The starting design is a 65-residue minibinder of three helices, set against an N-acetyltransferase domain-containing protein from Actinomycetes.

Target sequence: MPPGMIGRSSEYHSGMDDTTRGVRIRRGGPADAPAVLDMLDSAVVWMNDRGNTEQWGTTPFSEKPERAAQVDRYLTENLPFIAEVDGTPAAALVLDSGPDPRAPIAPAEEPERYVRLLVSDRRFAGRKLGSALLAHAVEETRRAGVRLLRVDCWAGSGGELVAYYERNGFTPTDTFLAGTWPGQVLAQRVD

Starting design: MNLSHIDHFNELMDKVDEALDKNPELEKEFDKEMKEILKKNTYDMEIFAKMMELMIKTLKEAAKQ

Structure prediction before any mutation:
Amino acid sequence: MPPGMIGRSSEYHSGMDDTTRGVRIRRGGPADAPAVLDMLDSAVVWMNDRGNTEQWGTTPFSEKPERAAQVDRYLTENLPFIAEVDGTPAAALVLDSGPDPRAPIAPAEEPERYVRLLVSDRRFAGRKLGSALLAHAVEETRRAGVRLLRVDCWAGSGGELVAYYERNGFTPTDTFLAGTWPGQVLAQRVD
Amino acid sequence: MNLSHIDHFNELMDKVDEALDKNPELEKEFDKEMKEILKKNTYDMEIFAKMMELMIKTLKEAAKQ
């Protein structure tokens, strides 16, 4: 069995090690806003390619002022982290001390860290950057002396996104509705 | 809740691309439905929710092939 962990037995196996080669995670900041908007836009590019044979498209996230402002606030006021692949920004994580106060999600009754943004650039698909950033979120939560890390996601269509977070160590807790949008909160204990 | 939690989403897009490459009639239907979603909706949360529903439906249909 090839080992999935670097450095444990000096073995040179594991697809996880291969997919994380050249990945570096650093603290982000306001200067990363163009890169984060590019990451969000990469999904729009895919959608426009599928939906328009003549390149007519829906407006990219970067051209929506409210989304650009939201990204600026995340990078300025919260805890941003950037995953780079060979020096190129490829994915982003933003942590906060609680859920968006406008969301129908109650703050925890203990100190917490909350994933406010997790996005990867589609051009780096298959590199498992989201999982790497979620592992980083666990480490940042531990370093802060905080024992609770939470996230929420869309709960529809048989729980495909819920299962993704479960594979990354989270357990479902409360559900919620944002209008007709079904949401699932998930949590992880951090020692 | 934030549609930018999209890492698994990128995995779904890759699986859809692969399934559609193998199934031209499904590809026609997917692209037609995607165009309607983009044309009829202006709010990004609604667009992404409908896109996720379409992708999952399409993967289930491809699995029957």

Helix 1 of the binder hydrogen-bonds to target Ser120 and Tyr164 and forms salt bridges with target Arg122. Helix 2 lies against the target helix bearing Trp46, Met47 and Arg50, while helix 3 reaches from that helix to target Phe61, Trp154 and Trp181. All structures and outcomes here are computed predictions, with no affinity measurements behind them. Each variant is compared with the baseline, the best design so far.

## Variant 1: Asp7Lys + Asp14Tyr

Asp7Lys + Asp14Tyr, in helix 1, is predicted to be harmless, but only improvements are carried forward. Lys7 loses the hydrogen bond to target Ser120, keeps the one to Tyr164 and lies against Leu118 and Val119. Tyr14 trades a salt bridge with target Arg122 for contact with Ala125. New packing, here and at binder Phe9 and Met13, may offset the lost polar bonds.

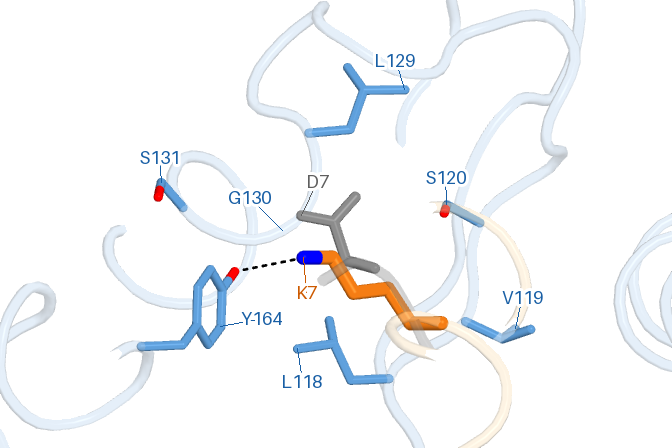
Asp7Lys near target Leu118, Val119, Ser120 and Tyr164, with the old side chain gray, the new one orange and target residues blue. Here and below, any dashes link polar atoms that lie close in one sampled model; the text follows the consensus of the predictions, so the two can differ.

## Variant 2: Met45Ile + Met52Leu

Met45Ile + Met52Leu, in helix 3, leaves expected affinity about the same. Ile45 still touches target Trp181, and Leu52 still meets target Trp154 and Leu161. These nonpolar contacts apparently do not require methionine.

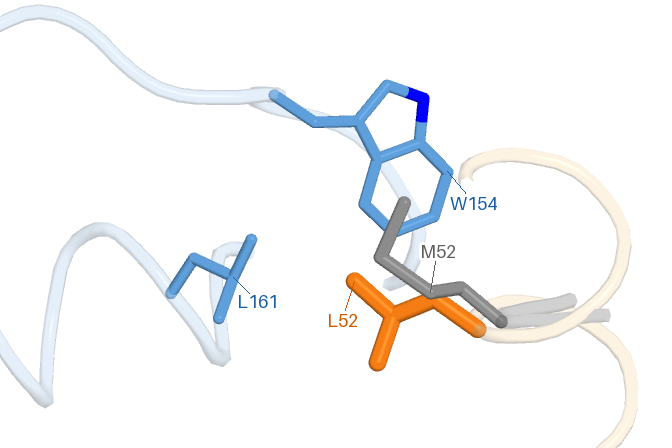
Met52Leu beside target Trp154 and Leu161.

## Variant 3: Asp31Trp + Asp44Leu

Asp31Trp + Asp44Leu is expected to reduce affinity. In the baseline, Asp31 in helix 2 pairs with target Arg50, and Asp44 in helix 3 with target Arg67. Neither new side chain can form a salt bridge, which may explain the decline, but the variant cannot be placed reliably on the target.

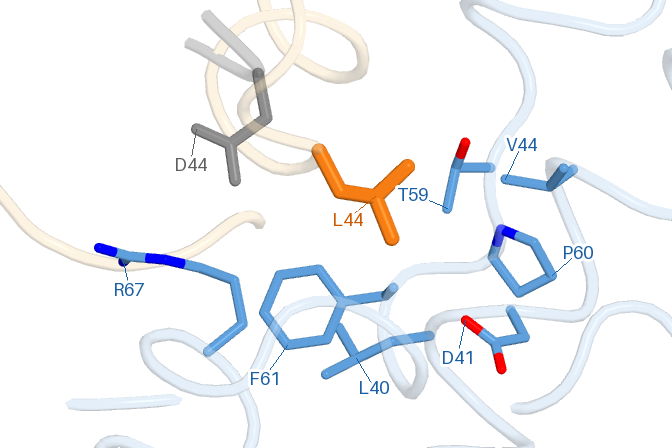
Asp44Leu near target Phe61 and Arg67.

## Variant 4: Met34Leu + Asp44Tyr

With Met34Leu + Asp44Tyr, predicted affinity is essentially unchanged. Leu34 in helix 2 retains methionine's contacts with target Met47 and Arg50 but loses Trp46 and Gly51. Tyr44 gives up the salt bridge, spreads across target Thr58, Phe61, Lys64 and Arg67, and hydrogen-bonds to the Thr59 backbone. The charge at binder position 44 thus seems dispensable when other contacts replace it.

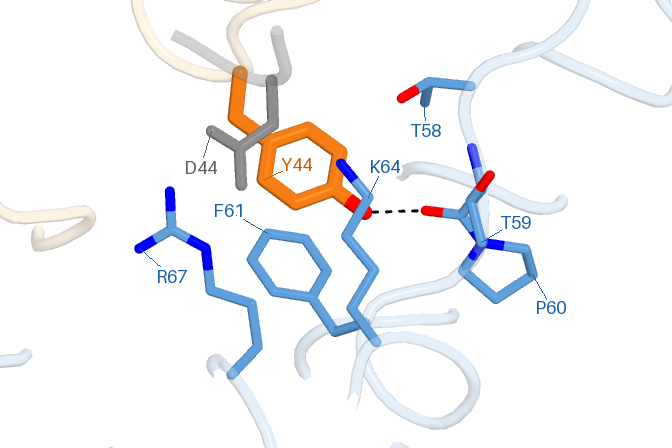
Asp44Tyr among target Thr58, Thr59, Phe61, Lys64 and Arg67.

## Variant 5: Asn10Tyr + Met13Tyr

Asn10Tyr + Met13Tyr, in helix 1, is predicted to be harmful. Asn10 hydrogen-bonds to target Ser120, and Met13 fits among target Ala43, Trp46 and Arg122. No dependable complex emerges with the tyrosines. The rings may crowd this region, though this pair alone cannot show which is responsible.

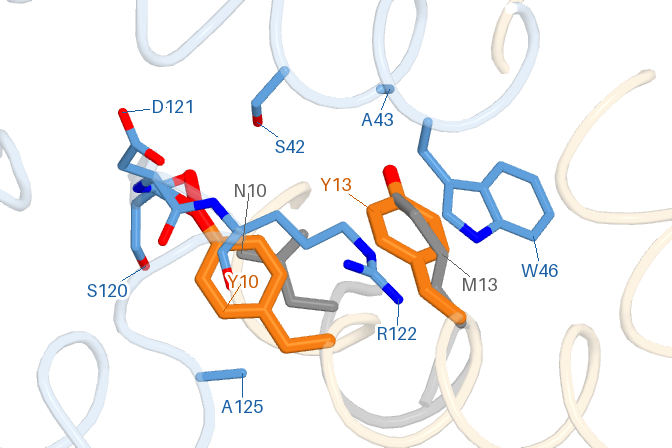
Asn10Tyr + Met13Tyr near target Ala43, Trp46, Ser120 and Arg122.

## Variant 6: Asn10Gln + Glu27Gln

Asn10Gln + Glu27Gln is expected to be neutral. Gln10 keeps the hydrogen bond to the backbone of target Ser120 but loses the one to its side chain. In helix 2, Gln27 only grazes target Arg50, where glutamate made a salt bridge. That loss may be tolerable because binder Asp17 and Asp31 also engage the arginine.

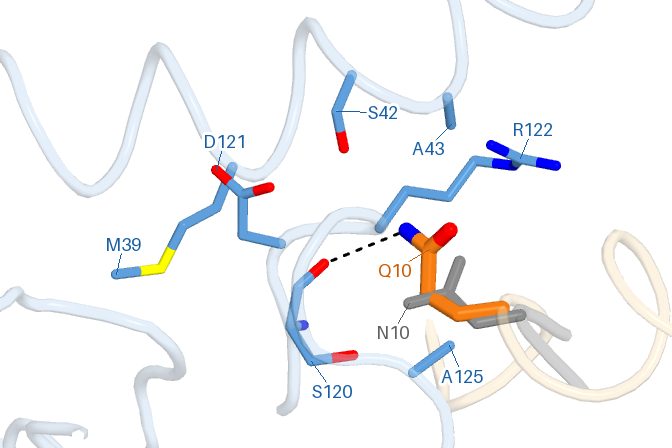
Asn10Gln beside target Ser120 and Arg122.

## Variant 7: Met51Gln

Met51Gln is expected to reduce affinity. Met51 in helix 3 rests on target Trp46 and Met47, and with glutamine the binder's placement becomes uncertain. The two side chains are similar in length, so the likely cost is burying a polar amide without hydrogen-bond partners.

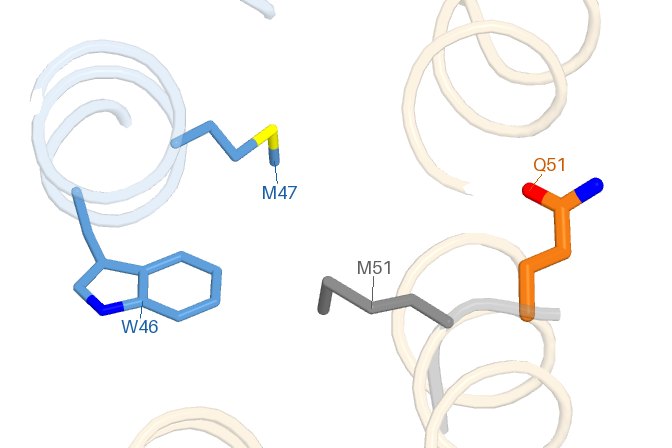
Met51Gln beside target Trp46 and Met47.

## Variant 8: Met52Ile + Ile56His

For Met52Ile + Ile56His, in helix 3, the predicted effect is harmful. Met52 normally contacts target Trp154 and Leu161, and Ile56 target Ser157 and Glu160; the new contacts cannot be modelled with confidence. Since leucine is tolerated at position 52, the trouble may be isoleucine's branching near the backbone, the polar histidine ring, or both.

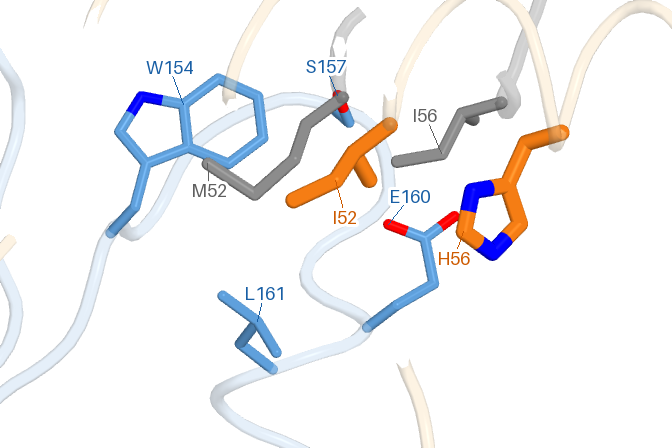
Met52Ile + Ile56His near target Trp154, Ser157, Glu160 and Leu161.

## Variant 9: Asp14Phe

Asp14Phe is predicted to be harmless. Like tyrosine at this helix 1 position, phenylalanine exchanges the salt bridge with target Arg122 for packing against Ala125. Either the bridge contributes little or the ring makes up for it.

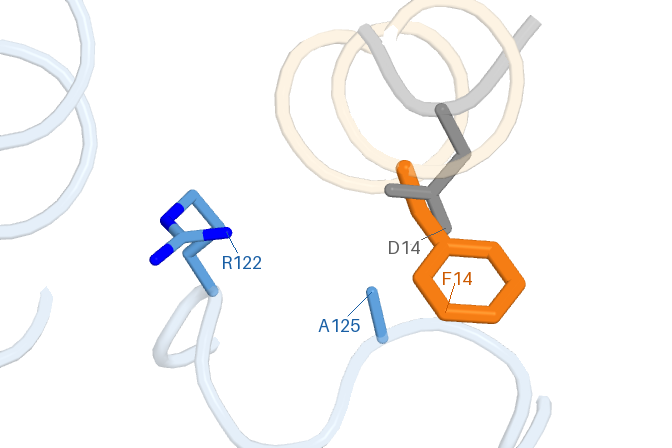
Asp14Phe beside target Arg122 and Ala125.

## Variant 10: Met13Tyr

Met13Tyr alone is expected to reduce affinity sharply. Methionine's fit against target Ala43, Trp46 and Arg122 gives way to a complex with no trustworthy geometry, probably because a rigid ring is too bulky here. This replacement could account for the decline in variant 5.

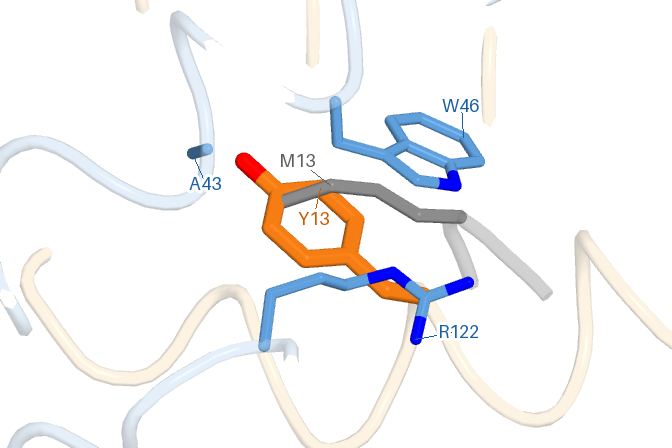
Met13Tyr among target Ala43, Trp46 and Arg122.

## Variant 11: Met51Ala

Met51Ala is predicted to be helpful and enters the baseline. Where methionine lay against target Trp46 and Met47, alanine scarcely reaches Met47, so the contacts do not explain the gain. Taken with the glutamine result, it suggests that a small nonpolar residue suits this site, perhaps by easing crowding or stabilizing helix 3.

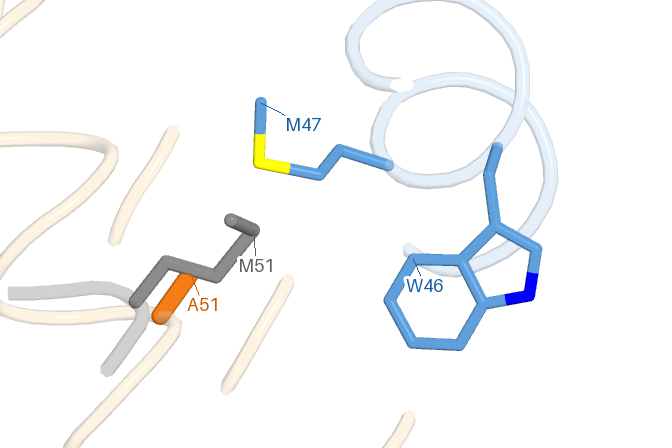
Met51Ala beside target Trp46 and Met47.

## Variant 12: Phe30Trp

Phe30Trp, in helix 2, is expected to reduce affinity. Both rings contact target Trp46 and Arg50, but the surroundings change. Binder Asp31 loses its packing and salt bridge with target Arg50 while binder Asp21 gains a bridge, and binder Leu3 leaves target Phe61. The larger ring seems to disturb its neighbors.

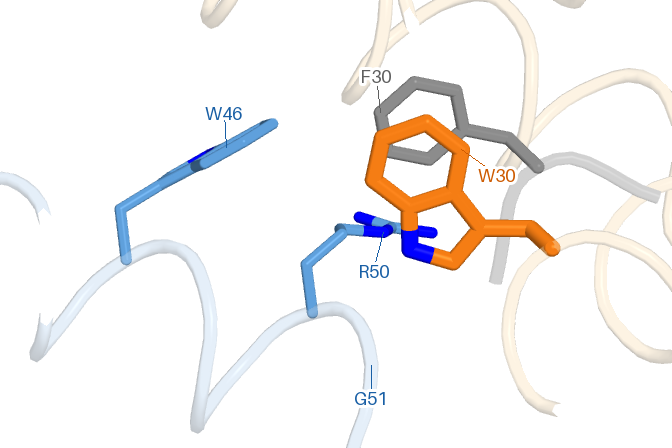
Phe30Trp near target Trp46, Arg50 and Gly51.

## Variant 13: Met1Gln + Ile6Met

Met1Gln + Ile6Met is expected to enhance affinity, and both replacements join Met51Ala in the baseline. Binder position 1, in the terminal loop, makes only glancing contact before and after. In helix 1, Ile6 touched target Phe61 and Val119, whereas Met6 meets Leu40 and Val119 and forms a backbone hydrogen bond with Leu118. Binder Ser4 and Asp7 gain bonds to the target backbone at Asp152 and Leu118, respectively. Flexible methionine may let this segment settle closer, although neither replacement is tested alone.

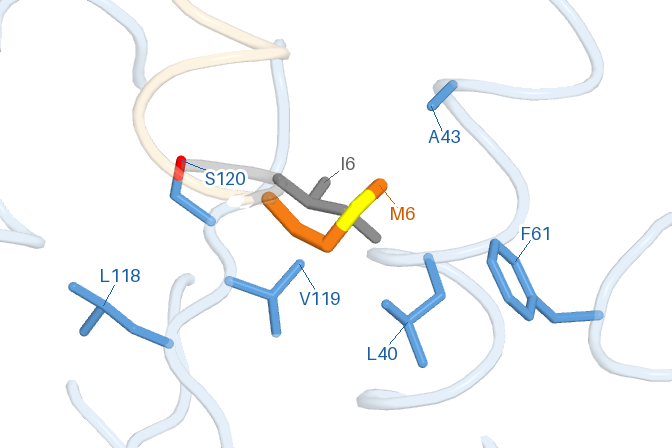
Ile6Met among target Leu40, Phe61, Leu118 and Val119.

## Variant 14: Asp17Trp + Ile47Asn

Asp17Trp + Ile47Asn is predicted to be very harmful. Asp17 in helix 1 hydrogen-bonds to target Trp46 and bridges both Arg50 and Arg122, while binder Ile47 in helix 3 leans on target Met47. The variant has no convincing bound arrangement. Removing a central charge and making a nonpolar contact polar could each contribute.

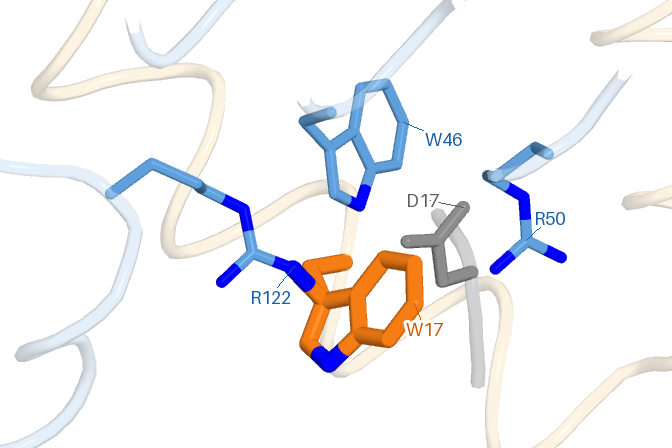
Asp17Trp near target Trp46, Arg50 and Arg122.

## Variant 15: Glu53Val

With Glu53Val, affinity is expected to fall. Valine touches target Trp154 as glutamate did, yet binder Asn2 loses its hydrogen bond to target Asp152, and binder Leu38 its contact with target Met47. The local contacts offer no explanation, though valine's low helix propensity might unsettle helix 3.

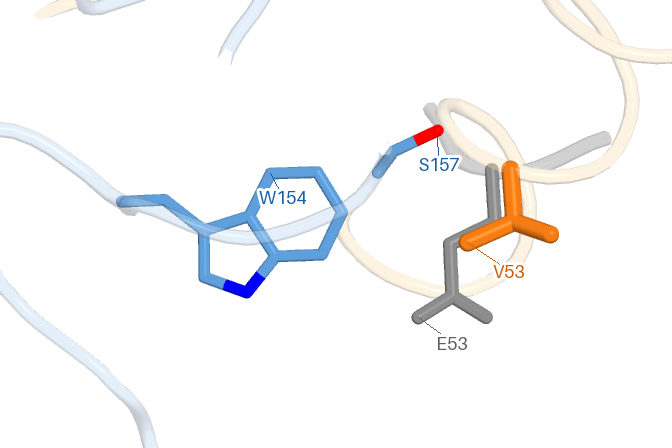
Glu53Val beside target Trp154 and Ser157.

## Variant 16: His8Ala + Met13Ala

His8Ala + Met13Ala, in helix 1, is expected to enhance affinity greatly and is carried forward. Ala8 gives up histidine's contacts with target Glu160 but stays against Leu161 and Tyr164. Ala13 retains target Trp46 while losing Ala43 and Arg122.

Elsewhere, binder Asn2 gains a hydrogen bond to target Arg116, and binder His5 moves from target Leu161 to Trp181. Binder Met6 gains target Phe61 but loses its backbone bond to Leu118. Smaller side chains may let the helix reseat, consistent with tyrosine's poor showing at position 13, but the credit belongs to the pair.

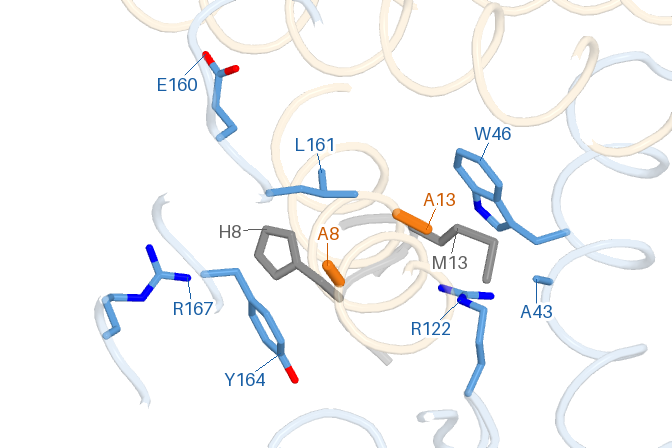
His8Ala + Met13Ala near target Trp46, Arg122, Glu160, Leu161 and Tyr164.

## What the target wants

The best design combines Met1Gln + Ile6Met + His8Ala + Met13Ala + Met51Ala. It is predicted to bind far better than the start, with a confidently modelled interface.

Final design: QNLSHMDAFNELADKVDEALDKNPELEKEFDKEMKEILKKNTYDMEIFAKAMELMIKTLKEAAKQ

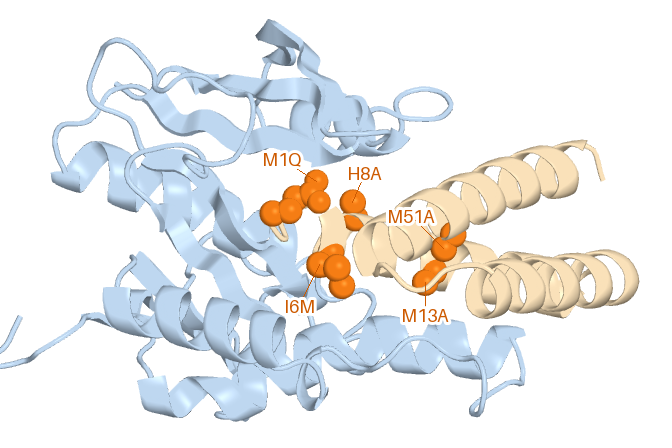
The final complex, with the target pale blue, the binder pale orange and side chains that differ from the start as orange spheres.

The predictions favor a nonpolar face around target Trp46 and Met47, supplied by binder Phe9, Phe30, Met34, Ile47 and Phe48. Beside it, the binder acids Asp17 and Asp31 meet target Arg50, and Asp17 also reaches target Arg122. Binder Met45, Met52 and Ile56 cover a second patch around target Trp181 and Trp154, while binder Asp7 and Asn10 hydrogen-bond to target Ser120.

Within the binder, the predictions favor alanine at position 51, alanines together at 8 and 13, and methionine at 6 alongside glutamine at 1. Positions 7, 14, 27 and 44 can give up their acids in some combinations. The predictions argue against larger rings at 13 and 30, glutamine at 51 and valine at 53, and against the paired replacements that remove Asp17, Asp31 or Ile56. On this surface, leaving room for a close fit appears to matter more than adding bulk.